Side-chain swaps in a minibinder against a dehydratase

The target is a dehydratase from Alphaproteobacteria.

Target sequence: MAQWLEDIELGNRIDLGPWVMDEAEMIAFARKYDPQPLHIDPAAAALSPHGGVIASGWFIVACWMRAMIRQRMEQTAKYEKPESDSAGNGPKPQNGPSPGFLDMQWPTPVRPGDILTFTATTAEKILMKSRPQWGIIRSANEGFNQKGEQVLRFTGQGMVMRRPQ

Starting binder sequence: GLDDLSPPERAFFAFALLMLDFFQYVASEFDSEELSEEIREFVASLLQSFVAGALRQIFGDEADEYEVRVFWEDGKFRLRIRRRDS

Backbone model:
């Protein structure tokens, strides 16, 4: 799963979904973690400019996370390593601690029944001056509803080891 | 200790713990005993990315004074926050 920084290709894209936004799940999540009336109270939300309950932005992120974890589990199961390759004597690529995402936004509200898809596209490689053995991969992460409207946007960041020289 | 934290510092750590708790809610869909070490490391990195990113987005430059780590230990994901050395 881990790759050397040099082996990661700009423009590589992961597509995730679809996910149907279930009203009961949206409200249950928000009651625990983001209990604003527009997320949990249909009557109050109906009087809002949105005209009804909308998803917590953090619920949308939770959906993205589940999709990414599921995709990674599928990739790991698909690519079983031969013993000789996995037992190689040379150095192996490693991921470092994530510095965290950047600039998360929720441009369009998400409503019950919306169908979400997400993309993650490798956008940038950055060499770390203070730690020259490491680089940062930045990804453009986006989510869309069934009308093609953007519901989630953020820059993901991962710390990735450079191939030894 | 925690008792020595200023009110803004207490809010920062409380929010970090809340972020981990609700992101761990996401992970609860997956049986933790069935997660391989590789998947556990991936999930920990993902959780760390979101806790750190959320803290920076909400608290701004104050978040940069702290190092945030998420890791698997004793059957669950744990959060460690430490002040960075200058």
């Amino acid at each position: 799963m881990a790759q050397w920084l040099e082996d990661i290709e700009l423009g590589n894209r992961i597509d995730l979904g679809p996910w149907v936004m279930d009203e009961a799940e949206m409200i249950a999540f928000a009651r625990k973690y983001d209990p604003q009336p527009l997320h949990i109270d249909p009557a109050a939300a109906a009087l809002s400019p949105h005209g009804g309950v909308i998803a917590s932005g953090w619920f949308i992120v939770a959906c993205w996370m589940r999709a990414m974890i599921r995709q990674r589990m599928e990739q790991t199961a698909k690519y079983e390593k031969p013993e000789s390759d996995s037992a190689g004597n040379g150095p192996k690529p490693q991921n470092g601690p994530s510095p965290g995402f950047l600039d998360m936004q929720w441009p369009t509200p998400v409503r019950p029944g919306d169908i979400l898809t997400f993309t993650a596209t490798t956008a940038e490689k950055i060499l770390m001056k203070s730690r020259p053995q490491w680089g940062i991969i930045r990804s453009a992460n986006e989510g869309f509803n069934q009308k093609g409207e953007q519901v989630l946007r953020f820059t993901g960041q991962g710390m990735v080891m450079r191939r030894p020289q | 200790g925690l008792d020595d934290l200023s009110p803004p510092e207490r809010a920062f750590f409380a929010f970090a713990l809340l972020m981990l708790d609700f992101f761990q809610y996401v992970a609860s869909e997956f049986d933790s005993e069935e997660l391989s070490e590789e998947i556990r490391e991936f999930v920990a990195s993902l959780l760390q990315s979101f806790v750190a990113g959320a803290l920076r987005q909400i608290f701004g430059d104050e978040a940069d004074e702290y190092e945030v780590r998420v890791f698997w230990e004793d059957g669950k994901f744990r959060l460690r926050i430490r002040r960075r050395d200058s």

Every structure and every effect on binding described here is a computed prediction, not a measurement.

1. The first round swaps Q to H at position 48 of the binder, and the interface is predicted to bind worse. Q48, in the second helix, hydrogen-bonds to the backbone of target S98, whereas histidine finds no steady partner. Binder S49 also loses its backbone-to-backbone bond with target F101, so the disturbance seems to spread. The starting design stays.

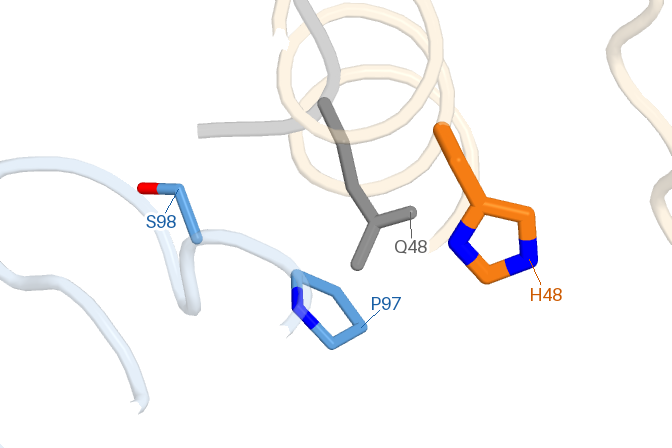
Q to H at position 48, with the old side chain gray, the new one orange, and target P97 and S98 blue. Here and below, any dashes link polar atoms that lie close in one sampled model; the text counts only contacts that most of the models share.

2. Swapping E to A at position 29 and F to R at position 42 gives a variant expected to associate far less readily than the best design so far. A29 gives up salt bridges to target R66 and R70. R42 leaves target M68 and I69 and sits near the like charge of target R72. Either change could be costly, and neither is kept.

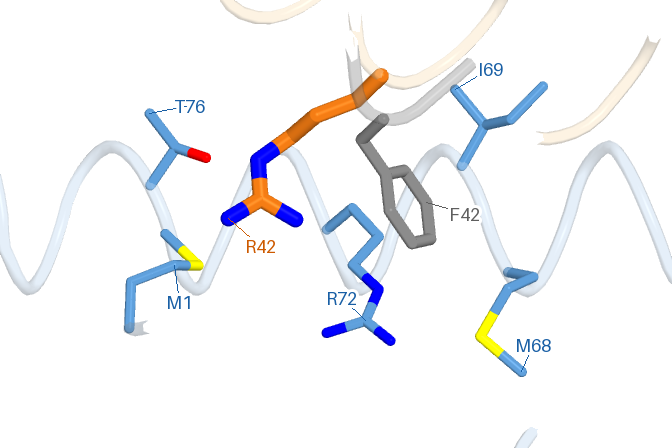
F to R at position 42, with target M1, M68, I69, R72 and T76.

3. The swap of F to Y at position 50 looks like a wash in the prediction. The ring keeps target V61, F101 and M104 but trades W64, M65 and F154 for W58, suggesting that this hydrophobic patch accepts either aromatic. F50 stays.

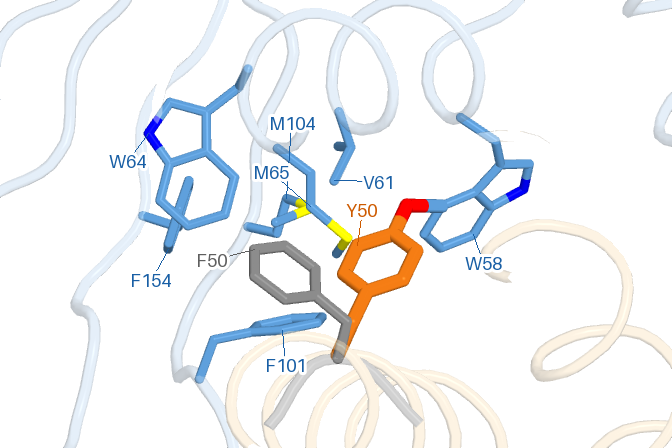
F to Y at position 50, with target W58, V61, W64, M65, F101, M104 and F154.

4. With A to Y at position 54, modelled binding is worse. Alanine fits against target W58 and F101, while tyrosine keeps only W58. Binder R56 also loses its hydrogen bonds to the backbone of target P99 and F101, perhaps because the bulky ring pushes that loop away. A54 stays.

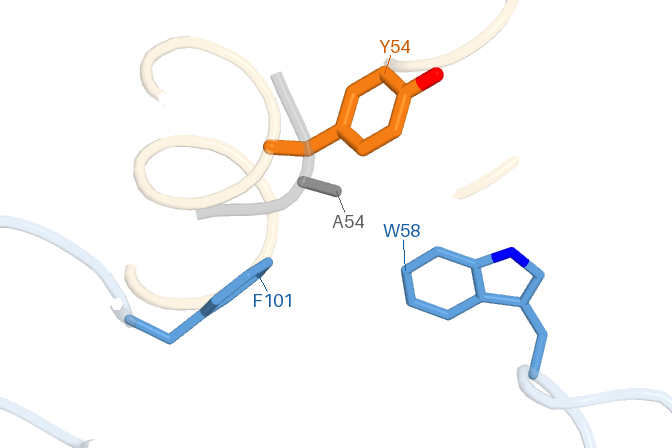
A to Y at position 54, with target W58 and F101.

5. Swapping I to L at position 39 and L to F at position 46 makes predicted association far weaker. L39 loses target R72. F46 adds target M68, but binder F42 loses target M68 and I69, as though the neighbouring rings compete for space. The effects of the swaps cannot be separated, and both are dropped.

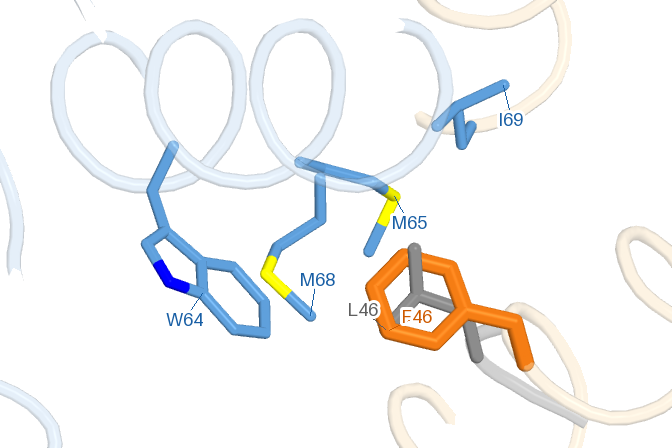
L to F at position 46, with target W64, M65, M68 and I69.

6. The mutant with A to K at position 54 and R to F at position 56 looks like a step backward in the model. Lysine loses alanine's contacts with target W58 and F101. Phenylalanine only grazes target P99, and its ring cannot donate the hydrogen bonds that arginine offers the loop backbone. Neither swap is kept.

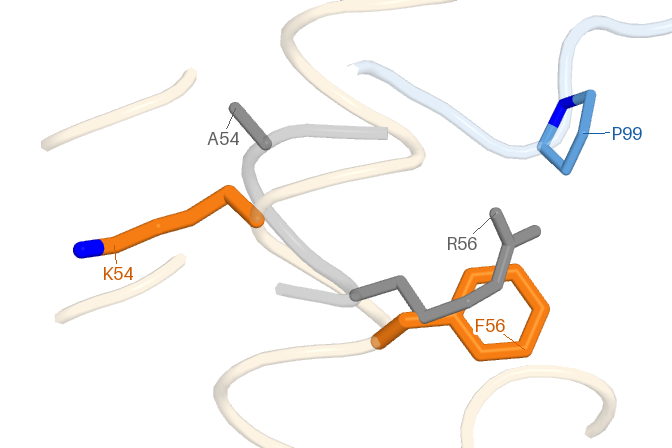
R to F at position 56 and A to K at position 54, with target P99 and the old binder laid onto the new pose.

7. For F to L at position 30 with A to F at position 54, the interface is predicted to bind worse. In the binder's loop, the smaller L30 keeps target I69 but loses R70 and M73. F54 trades target W58 for M104, and binder R56 loses its backbone partners, as it does with Y54. Crowding may again contribute, and the pair is dropped.

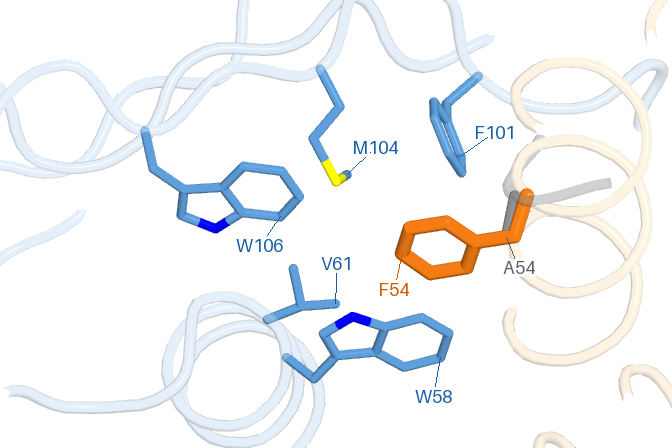
A to F at position 54, with target W58, V61, F101, M104 and W106.

8. Swapping F to I at position 22 and S to N at position 45 gives a variant expected to associate more readily. In the first helix, I22 meets target F29, Y33 and W58, just as phenylalanine does. S45 only brushes target S98, but the longer N45 hydrogen-bonds to the backbone of target G96 and S98 and rests against P97. An amide suits exposed backbone, which may explain the gain, though neither swap is tested alone. Both enter the best design so far.

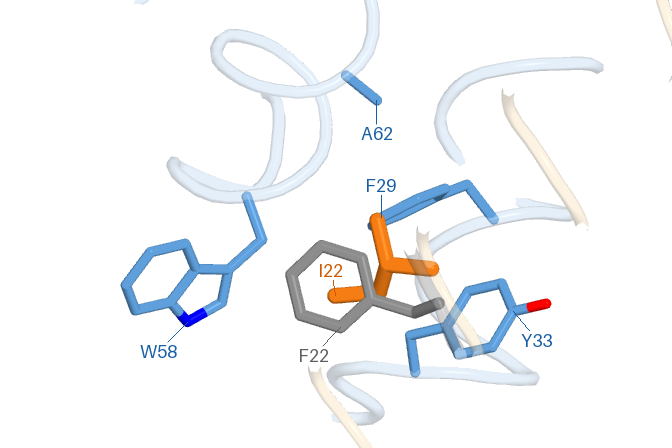
F to I at position 22, with target F29, Y33, W58 and A62.

9. Combining Q to Y at position 48 with S to G at position 49 looks like a draw in the prediction. Y48 lies against target P97 and S98 in place of a hydrogen bond, and G49 gives up serine's bonds to target S98 and F101. New packing may offset the lost polar contacts. Neither swap is carried forward.

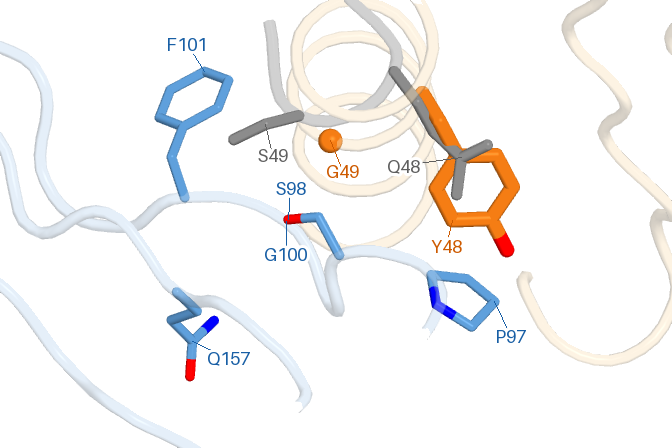
S to G at position 49 and Q to Y at position 48, with target P97, S98, G100, F101 and Q157.

10. With R to D at position 69, computed binding is about the same. Arginine reaches from a binder strand to target P97, while the shorter aspartate makes no lasting contact. That contact appears dispensable, but R69 stays.

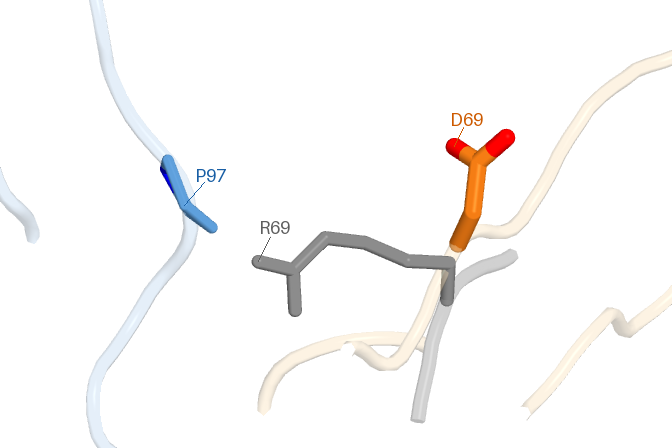
R to D at position 69, with target P97.

11. The variant with F to V at position 42 and G to M at position 53 is predicted to associate far less readily. Valine keeps target R72 but falls short of M68 and I69. M53 presses against target F101 and M104, while binder N45 and Q48 lose their bonds to target S98. Lost packing and a crowded loop are both plausible causes, and both swaps are dropped.

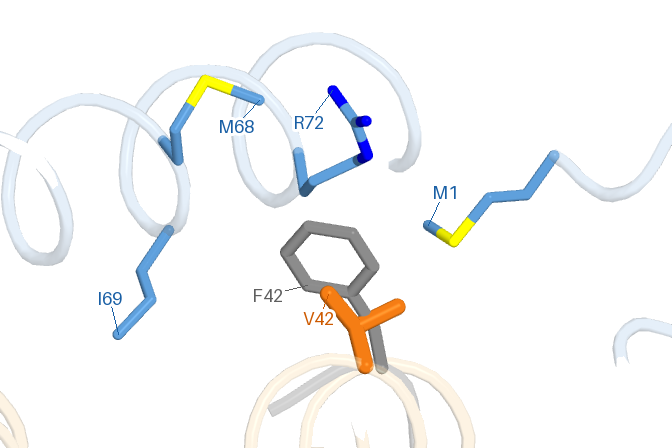
F to V at position 42, with target M1, M68, I69 and R72.

12. Swapping E to D at position 34 and G to A at position 53 looks like a setback in the model. Loop position 34 has no steady target contact either way. A53 gains contact with target F101, but binder N45 again loses its bond to target S98, hinting that even a methyl group is awkward here. Neither swap is kept.

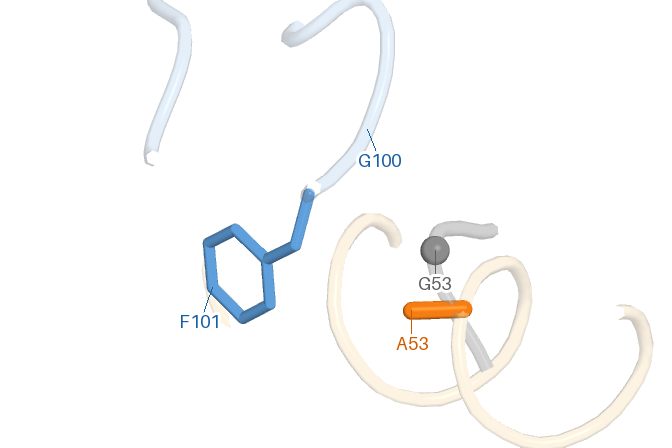
G to A at position 53, with target G100 and F101.

13. For E to D at position 38, the interface is predicted to bind much as before. E38 only skims target M1 and T76, whereas D38 forms a salt bridge with target R72 and a hydrogen bond with T76. Such bonds may do little more than repay the cost of displacing water. E38 stays.

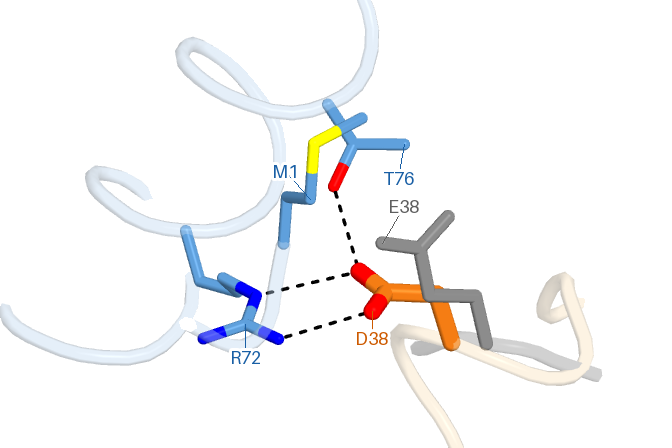
E to D at position 38, with target M1, R72 and T76.

14. With D to T at position 21 and E to H at position 38, the binder is expected to associate less readily. T21 touches target Y33 without the earlier hydrogen bond. H38 lies against target R72 and bonds to T76, but binder I22 loses target Y33 and binder E29 loses its salt bridge to target R70. These losses may outweigh the gains, and the pair is dropped.

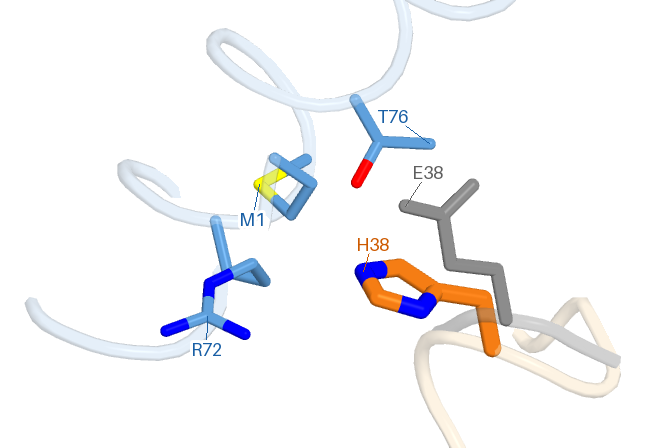
E to H at position 38, with target M1, R72 and T76.

15. The swap of V to A at position 26 honestly looks like a wash in the prediction. Alanine loses target R66 but still reaches A62 and M65, so a small side chain seems sufficient. V26 stays.

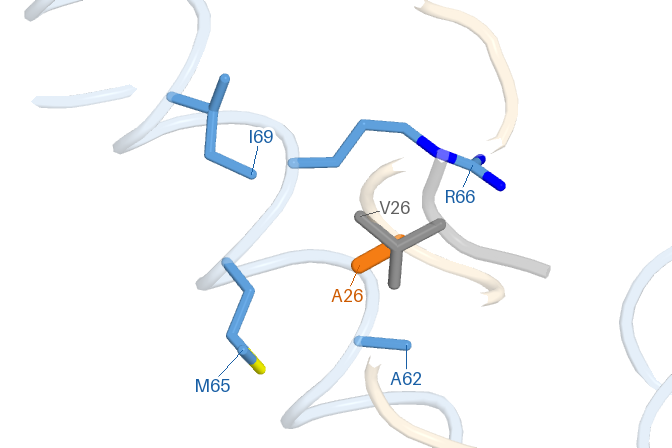
V to A at position 26, with target A62, M65, R66 and I69.

16. For F to T at position 23, the interface is predicted to bind better. Neither side chain makes steady contact with the target from this first-helix position, so the contacts do not explain the gain. T23 joins the best design so far.

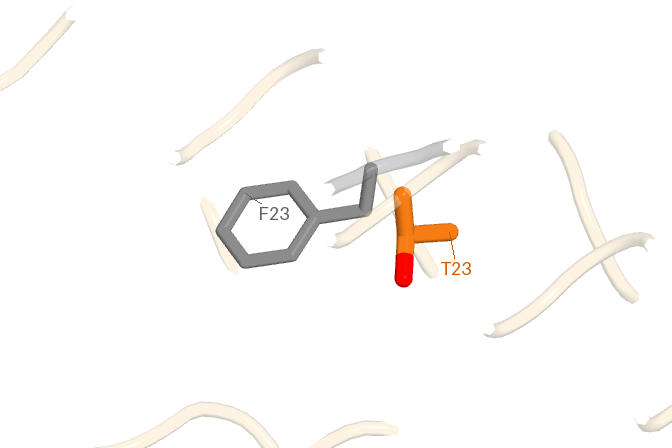
F to T at position 23, with no target residue close enough to draw.

17. Swapping V to W at position 26 gives a variant modelled to associate less readily. Tryptophan still touches target R66 but loses the hydrogen bond to it, along with valine's contacts with target A62 and M65. Since alanine is tolerated, the large ring probably does not fit. V26 stays.

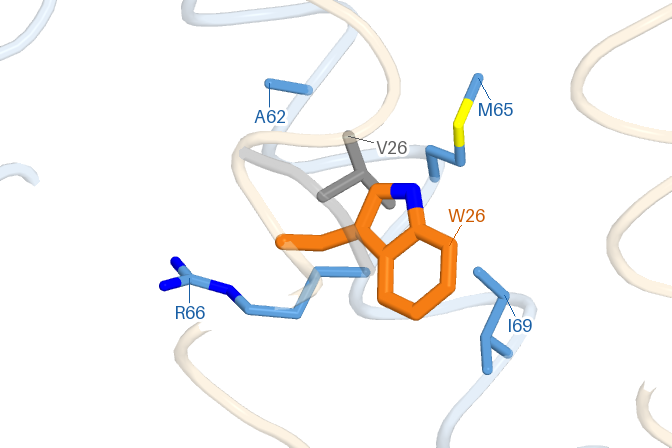
V to W at position 26, with target A62, M65, R66 and I69.

The best design overall carries F to I at position 22, F to T at position 23 and S to N at position 45. It is predicted to bind far better than the start, and its interface is modelled with confidence.

Final binder sequence: GLDDLSPPERAFFAFALLMLDITQYVASEFDSEELSEEIREFVANLLQSFVAGALRQIFGDEADEYEVRVFWEDGKFRLRIRRRDS

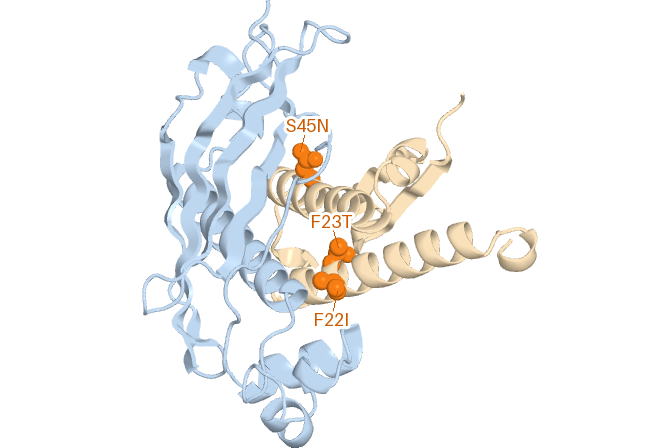
The final complex, with the target pale blue, the binder pale orange and the side chains that differ from the start as orange spheres.

The predictions favor a binder that covers the target's helices with fitted hydrophobic side chains. Binder I22 meets target F29, Y33 and W58, and a small residue at position 26 meets A62 and M65. Binder F30, I39, F42 and L46 cover the target's stretch from W64 to M73, and either F or Y serves at position 50. Alongside them, the binder's acidic E29 pairs with target R66 and R70.

Along the target's loop from G96 to M104, the predictions favor hydrogen bonding to the backbone, notably from binder N45 and R56, with small residues at positions 53 and 54. They also prefer threonine to phenylalanine at position 23, for reasons unclear. They argue against bulk at positions 26, 53 and 54 and against dislodging F42 from target M68 and I69, although the evidence for positions 42, 45, 53 and 56 comes only from paired swaps.